Mutating a helical minibinder against a thioredoxin-like protein

A binder for this site has to cover a stretch of aliphatic and aromatic side chains while also accommodating the acidic and basic residues around it. The site belongs to a thioredoxin-like fold domain-containing protein from an unclassified member of candidate division Zixibacteria. All structures and outcomes here were computed, and none was measured at the bench.

Target sequence: MARKIEVFTAGCPICTETLELVKSATKDCGCQVMEKRFVDKAYADEAKSYGIKAMPAIVVDGVLVYEGRPERKWAGAMLKL

Starting binder, 64 residues: SNLSPEEREEKVMIYVFIMLAVKGRDILKEKRREGYSEEEIEEIFEEMEKEARKIAERKVDEMF

Structure prediction before any mutation:
């Protein structure tokens, strides 16, 4: 299960913790974890292309998992993708 | 590691969502191809979420 995982961050404490959680949860899958800091214009443009409006945001193989806070509504959306 | 219940829950949910996205989505996609109903898919997802949560709680408690 090798995946491409993009973590869009804004340099806040929750962003740092989110990145650590992503790395822990994907430690054994051979996944590529890439932090994409919003301050970088190219990454900010990529975030816009996904429709991301809140940080942190996690994208797995091009599919947005959640943005901002991990509210239960994102679980339902994941089911439909 | 002195997380408030709210802080702990948020971290657990993050971990669960990552596990479901990395592993769970492909499983559900396969089940849909096999002809499982939407009700059956929902039940499978709930079980996967439940199992993922057990793992996530352990990992979050170890990390924080």
């Amino acid at each position: 299960m090798a995946r491409k995982i993009e973590v869009f961050t804004a340099g806040c404490p929750i962003c740092t913790e989110t990145l650590e959680l992503v790395k822990s949860a994907t430690k054994d899958c051979g996944c590529q974890v890439m932090e994409k800091r919003f301050v970088d214009k190219a990454y900010a443009d990529e975030a816009k292309s996904y429709g991301i409006k809140a940080m942190p945001a996690i994208v797995v193989d091009g599919v947005l998992v959640y943005e901002g806070r991990p509210e239960r509504k994102w679980a339902g959306a994941m089911l439909k993708l | 590691s002195n997380l408030s219940p709210e802080e702990r829950e948020e971290k657990v949910m993050i971990y669960v969502f990552i596990m479901l996205a990395v592993k769970g989505r492909d499983i559900l996609k396969e089940k849909r191809r096999e002809g499982y109903s939407e009700e059956e898919i929902e039940e499978i997802f709930e079980e996967m979420e439940k199992e993922a949560r057990k793992i996530a709680e352990r990992k979050v408690d170890e990390m924080f």

In the starting model, the binder's first helix supplied most of the interface. Its I14, F17, I18 and A21 lay against nonpolar target side chains, while its E10, K11 and D26 formed salt bridges with target R69, E17 and R3, respectively. In each round a script mutated the incumbent, meaning the best design so far. Residues below belong to the binder unless marked as the target's.

Round 1 tried E10K+L20M, and predicted affinity fell sharply. E10 had paired with target R69, whereas lysine put a positive charge beside that arginine. M20, further along the first helix, touched target M78 as leucine had. Charge repulsion is the likelier cause, although the mutations were not tested separately.

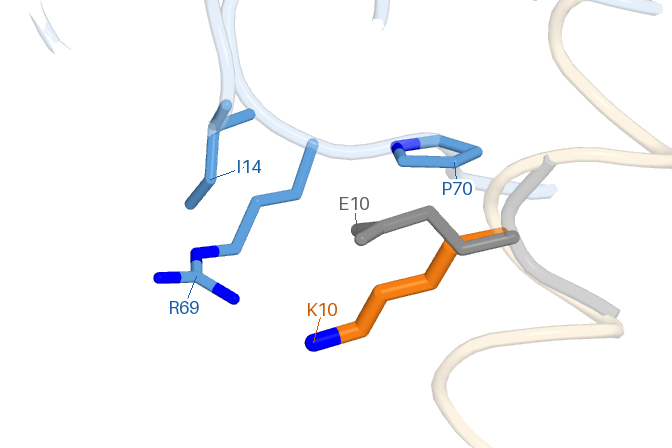
E10K near target I14, R69 and P70, with the old side chain in gray, the new one in orange and target residues in blue. These views use one predicted model apiece and draw its polar contacts as dashes; only those that persist from model to model count as bonds in the text.

In round 2, A21M+R32L gave a much poorer predicted binder. The small A21 had sat against target V60 and V65. Methionine left target V60, reached target M78 and L81, and made a backbone hydrogen bond to target R3. L32 traded a hydrogen bond to the backbone of target L79 for nonpolar contact. E10, M13 and I14 all came away from target P70, suggesting that the helix had been displaced.

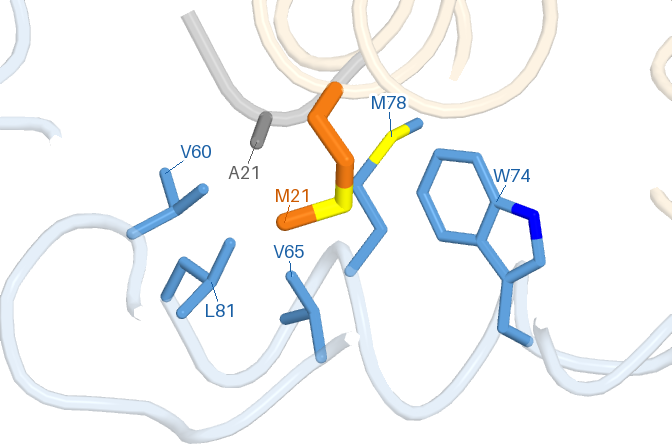
A21M among target V60, V65, W74, M78 and L81.

Round 3, K11I+M63Q, was predicted to be very harmful. K11 had bridged to target E17 and leaned on target L21, while M63 in the second helix had covered target E20, L21 and S24. The mutations removed a charge and made a nonpolar contact residue polar, but the variant could not be placed reliably, so its contacts are unknown.

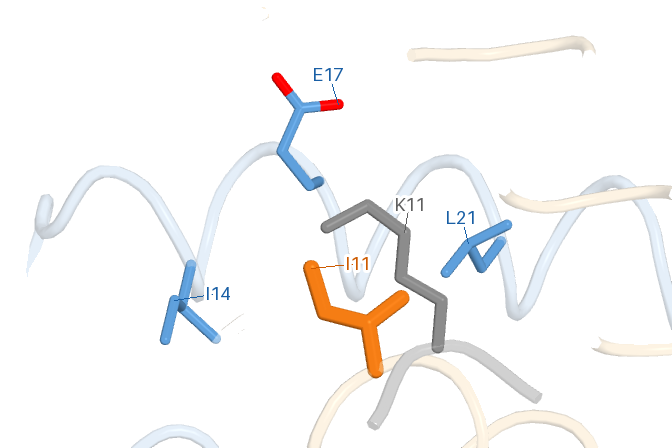
K11I with target I14, E17 and L21.

With K11V+D26H in round 4, the predicted effect was strongly negative. No trustworthy binding mode emerged. Valine cannot reproduce the salt bridge to target E17, nor histidine the one to target R3, so the first helix may have lost an anchor on either side of its nonpolar face.

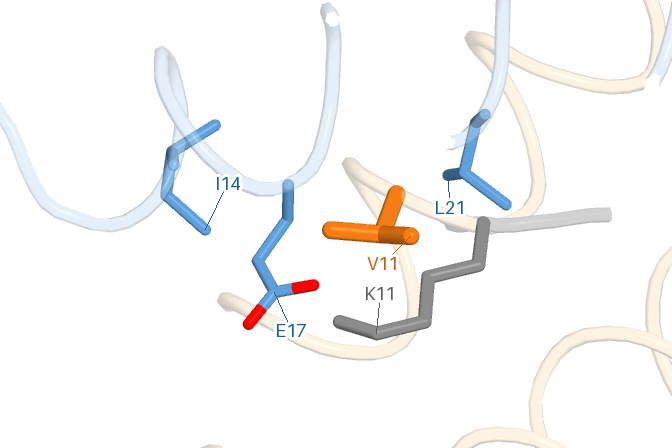
K11V beside target I14, E17 and L21.

Round 5 combined K11N+V60F, and predicted affinity dropped steeply. Asparagine is polar but lacks the charge and reach with which lysine met target E17. The binder's V60 had only grazed target L21, and phenylalanine needs much more room. The modelled placement was too uncertain to show what either new side chain did.

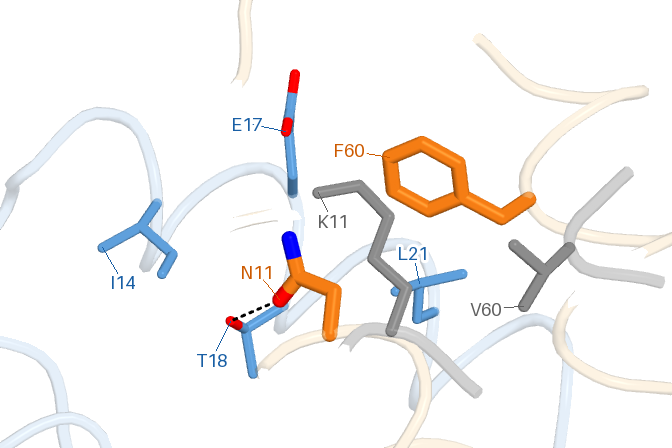
K11N and V60F with target I14, E17, T18 and L21.

E10I+I18L, in round 6, made a poorer predicted binder. I10 stayed against target P70 but could not form the salt bridge with target R69. L18 met the same target residues as isoleucine, V22, A25 and I58, while nearby Y15 lost its hydrogen bond to the backbone of target S24. Either lost polar interaction could have contributed.

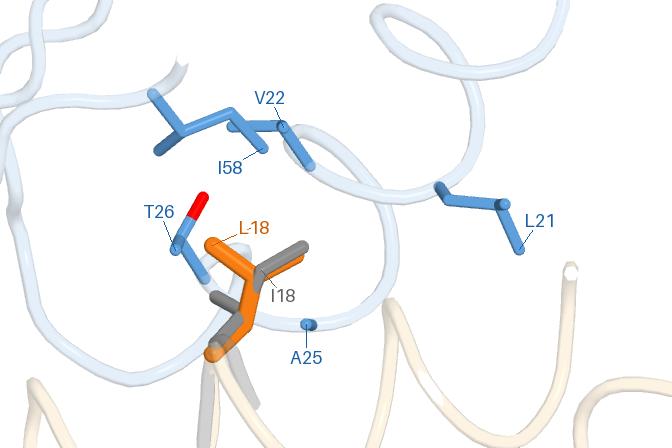
I18L among target L21, V22, A25, T26 and I58.

Round 7 changed the second helix with E42M+M63W, and the predicted effect was heavily negative. M42 settled against target L79, which glutamate had hardly reached. W63 kept contact with target E20 but gave up target L21 and S24, perhaps because a rigid indole follows that helical surface less well than flexible methionine.

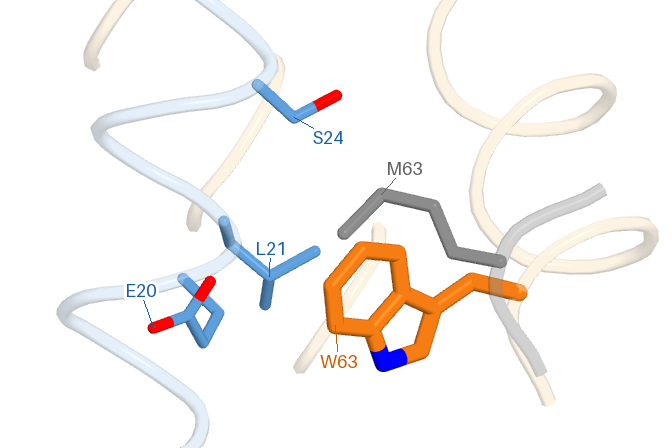
M63W with target E20, L21 and S24.

In round 8, I14W+A21E lowered predicted affinity greatly. I14 had nestled among target L21, Y66 and P70, and A21 had faced target V60 and V65. A very large ring and a carboxylate both seem hard to accommodate in these nonpolar spaces, though there was no dependable model of the complex in which to check.

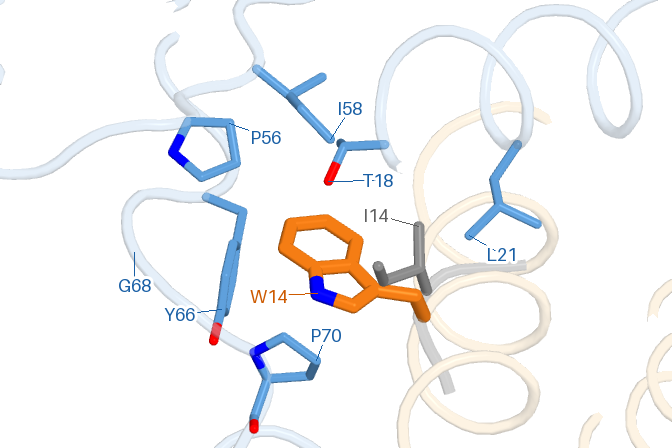
I14W among target T18, L21, P56, I58, Y66, G68 and P70.

Round 9 tried R25M+F45Y, and predicted affinity rose. R25 had touched target L81 and hydrogen-bonded to its backbone. Methionine gave up that bond but lay against both target M78 and L81. From the second helix, Y45 added target A75 to the existing contact with target L79. Elsewhere, F64 gained target E17, and F17 lost target E71 and M78. Better coverage of the target's nonpolar C-terminal stretch may explain the gain, though neither mutation can be credited alone. This variant replaced the starting design as the incumbent.

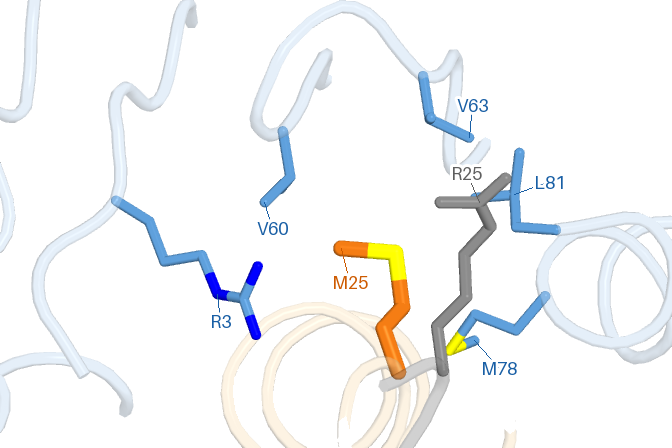
R25M with target R3, V60, V63, M78 and L81.

Round 10 added K11M+R32L to that incumbent and produced a far poorer predicted binder. M11 spread over target I14, E17, T18 and L21 but had no charge for a salt bridge, and E10 lost its own bridge to target R69. L32 made no lasting contact where arginine had held target L79. The extra packing apparently did not make up for the polar interactions lost.

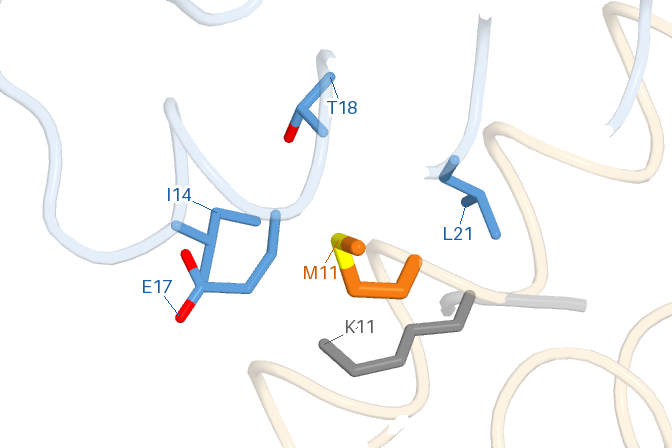
K11M beside target I14, E17, T18 and L21.

V22I+M63N was predicted to be harmful in round 11. I22 kept the backbone hydrogen bond to target R3, along with valine's packing, and also reached target T26. The shorter, polar N63 merely brushed target S24 and no longer met target E20 or L21, while its neighbor F64 left target E17. The losses at the binder's C-terminal end probably outweighed the added contact.

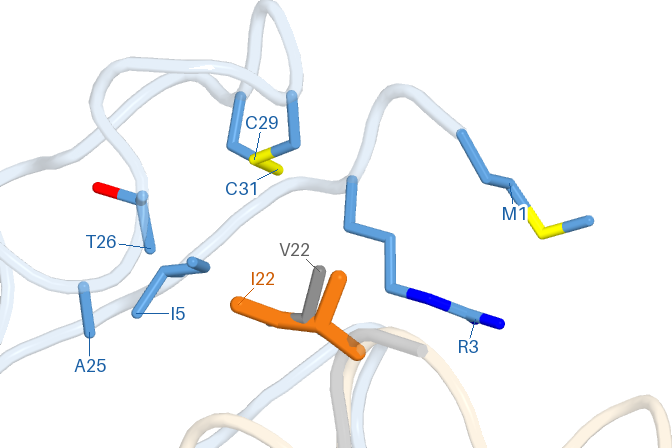
V22I among target M1, R3, I5, A25, T26, C29 and C31.

In round 12, F17M+Y45W had a negative predicted effect. The F17 ring had touched target V65, Y66, P70, W74 and A75. Methionine lost the proline and alanine and picked up target M78. W45 also moved to target M78, leaving target A75 and L79. E10 exchanged its salt bridge for a hydrogen bond to target Y66. The earlier rings may simply have matched these surfaces better.

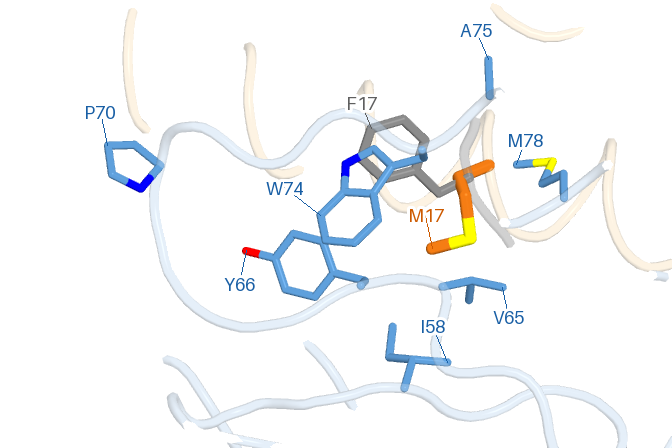
F17M among target I58, V65, Y66, P70, W74, A75 and M78.

E10D+E49D, in round 13, made a better predicted binder. Both mutations shortened an acidic side chain by one methylene. D10 preserved the bridge to target R69 and the contact with target P70. In the second helix, E49 had by now only skimmed target R72 and A75, and D49 had no consistent partner. F17 regained target M78 and M25 reached target L79, but R32 and Y45 lost interactions with that leucine, and K59 approached the like-charged target K27. These mixed contacts do not clearly explain the gain. The variant became the incumbent, with R25M+F45Y retained.

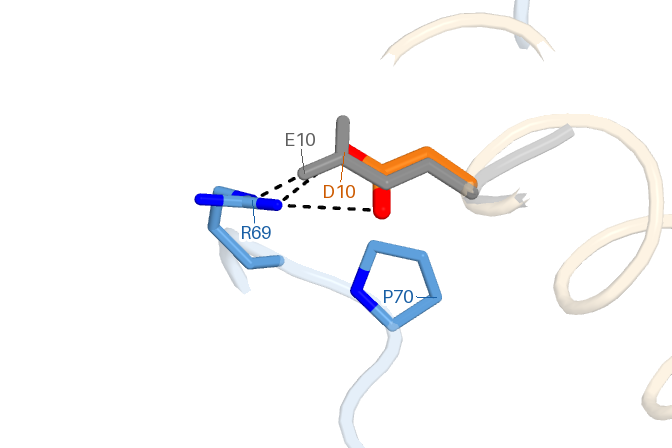
E10D beside target R69 and P70.

Round 14 brought I14F+A21L, and predicted affinity fell. F14 kept isoleucine's partners and added target T18, V22 and I58. L21 shifted from target V60 to V65 and lost the backbone hydrogen bond that alanine now made to target R3. D10 parted from target R69 and P70, and M13 also left that proline. As in round 2, extra bulk on the binding face may have unseated this end of the helix.

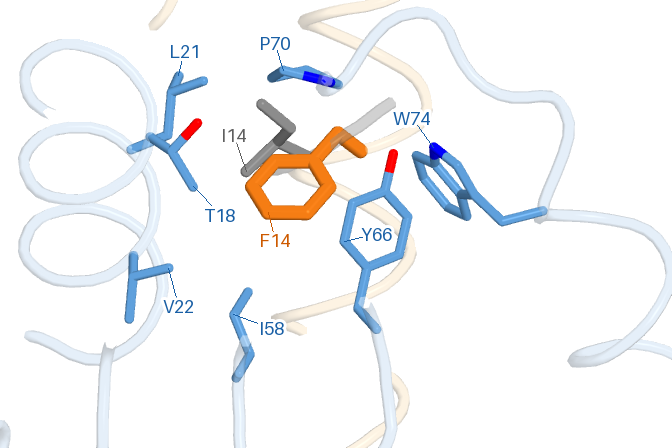
I14F among target T18, L21, V22, I58, Y66, P70 and W74.

The predicted effect of D10W+Y45F in round 15 was strongly negative. W10 rested on target I14, R69 and P70 without aspartate's salt bridge. Y45 in the incumbent hydrogen-bonded to the backbone of target A75, whereas phenylalanine, lacking the hydroxyl, made nonpolar contact with target A75, M78 and L79. Both positions traded a polar interaction for packing, and either trade could have been costly.

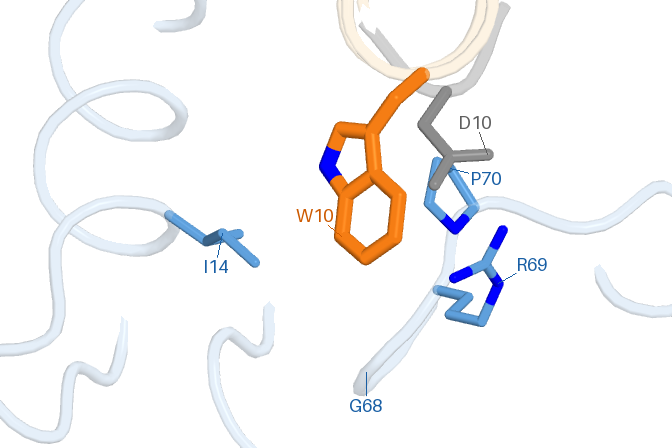
D10W with target I14, G68, R69 and P70.

Round 16 paired K11I+I14F and yielded a much poorer predicted binder. It removed the partner of target E17 and enlarged the side chain facing target L21, Y66 and P70, and its position on the target was left unresolved. Since F14 had allowed a defined complex in round 14, suspicion falls more on the missing lysine.

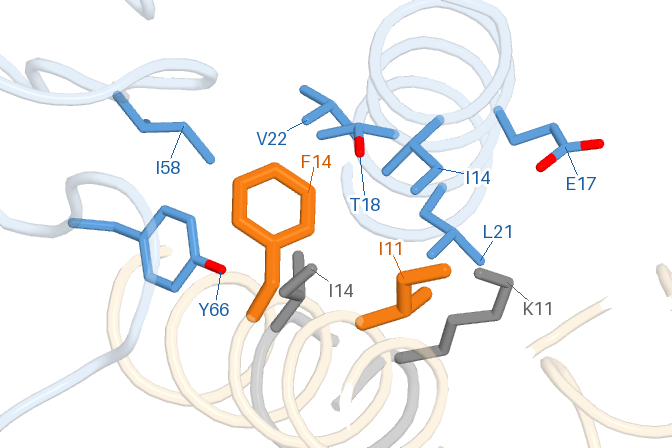
I14F and K11I with target I14, E17, T18, L21, V22, I58 and Y66.

In round 17, D10E+F64H was predicted to be severely harmful. Restored glutamate still bridged to target R69 and touched target P70. F64, at the binder's tail, had lain against target E17 and L21, but the more polar histidine found no stable contact. M25 also lost target L79. Losing the terminal phenyl ring is a plausible cause, though reversing part of round 13 may have mattered too.

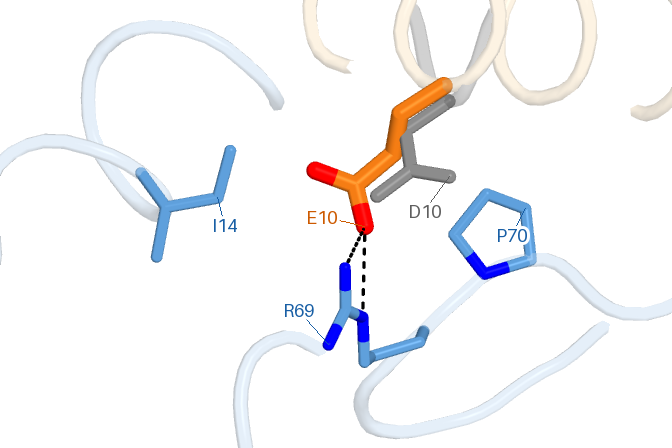
D10E near target I14, R69 and P70.

Round 18 tried D10F+M19F, and predicted affinity fell a long way. Like tryptophan, F10 lay on target I14, R69 and P70 with no salt bridge. F19 was as marginal against target A25 as methionine had been, while the binder's I14 lost target Y66 and M25 lost target L79. The result fits a preference for an acid at position 10, without excluding a cost from M19F.

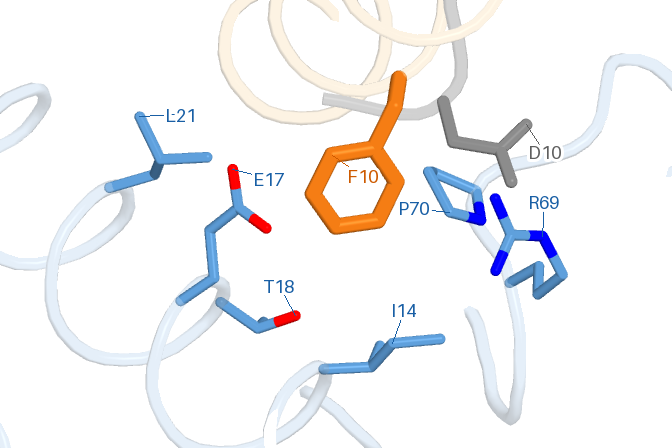
D10F with target I14, E17, T18, L21, R69 and P70.

The best design overall was the incumbent from round 13, carrying E10D+R25M+F45Y+E49D. It was a better predicted binder than the start, and its interface was modelled with confidence.

Final sequence: SNLSPEEREDKVMIYVFIMLAVKGMDILKEKRREGYSEEEIEEIYEEMDKEARKIAERKVDEMF

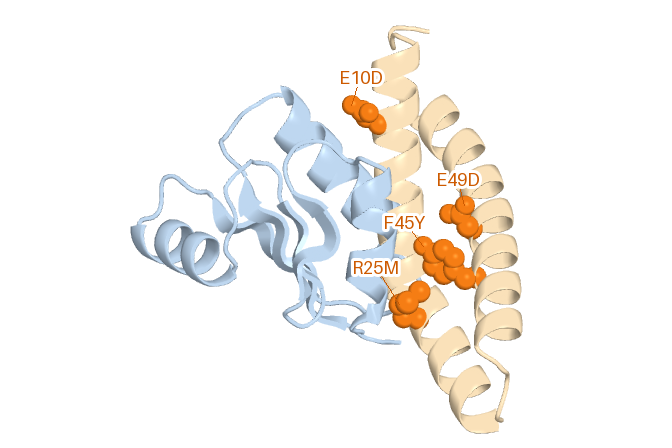
The whole final complex, with the target in pale blue, the binder in pale orange and side chains that differ from the start as orange spheres.

For this target, the predictions favor a helix with a closely fitted nonpolar face flanked by complementary charges. Because mutations came in pairs, the preferences at single positions remain inferences. The face consists of I14 against target L21, Y66 and P70, the F17 ring against target Y66 and W74, I18 against target V22, A25 and I58, and a small A21 by target V60. Y15 adds hydrogen bonds to target S24, and the V22 backbone bonds to target R3. The favored charges are an acid at position 10 for target R69, aspartate in the best design, lysine at 11 for target E17, and aspartate at 26 for target R3. Around this core, the models favor methionine at 25 together with tyrosine at 45 along the target's C-terminal stretch, and nonpolar M63 and F64 near target L21.

The predictions argue most consistently against replacing K11, since every variant without it fared far worse and most could not be placed on the target. They also disfavor a basic or nonpolar residue at 10, larger side chains at 14 and 21, and polar or bulky replacements for M63. Added packing repeatedly came with lower predicted affinity when a salt bridge was lost along the way.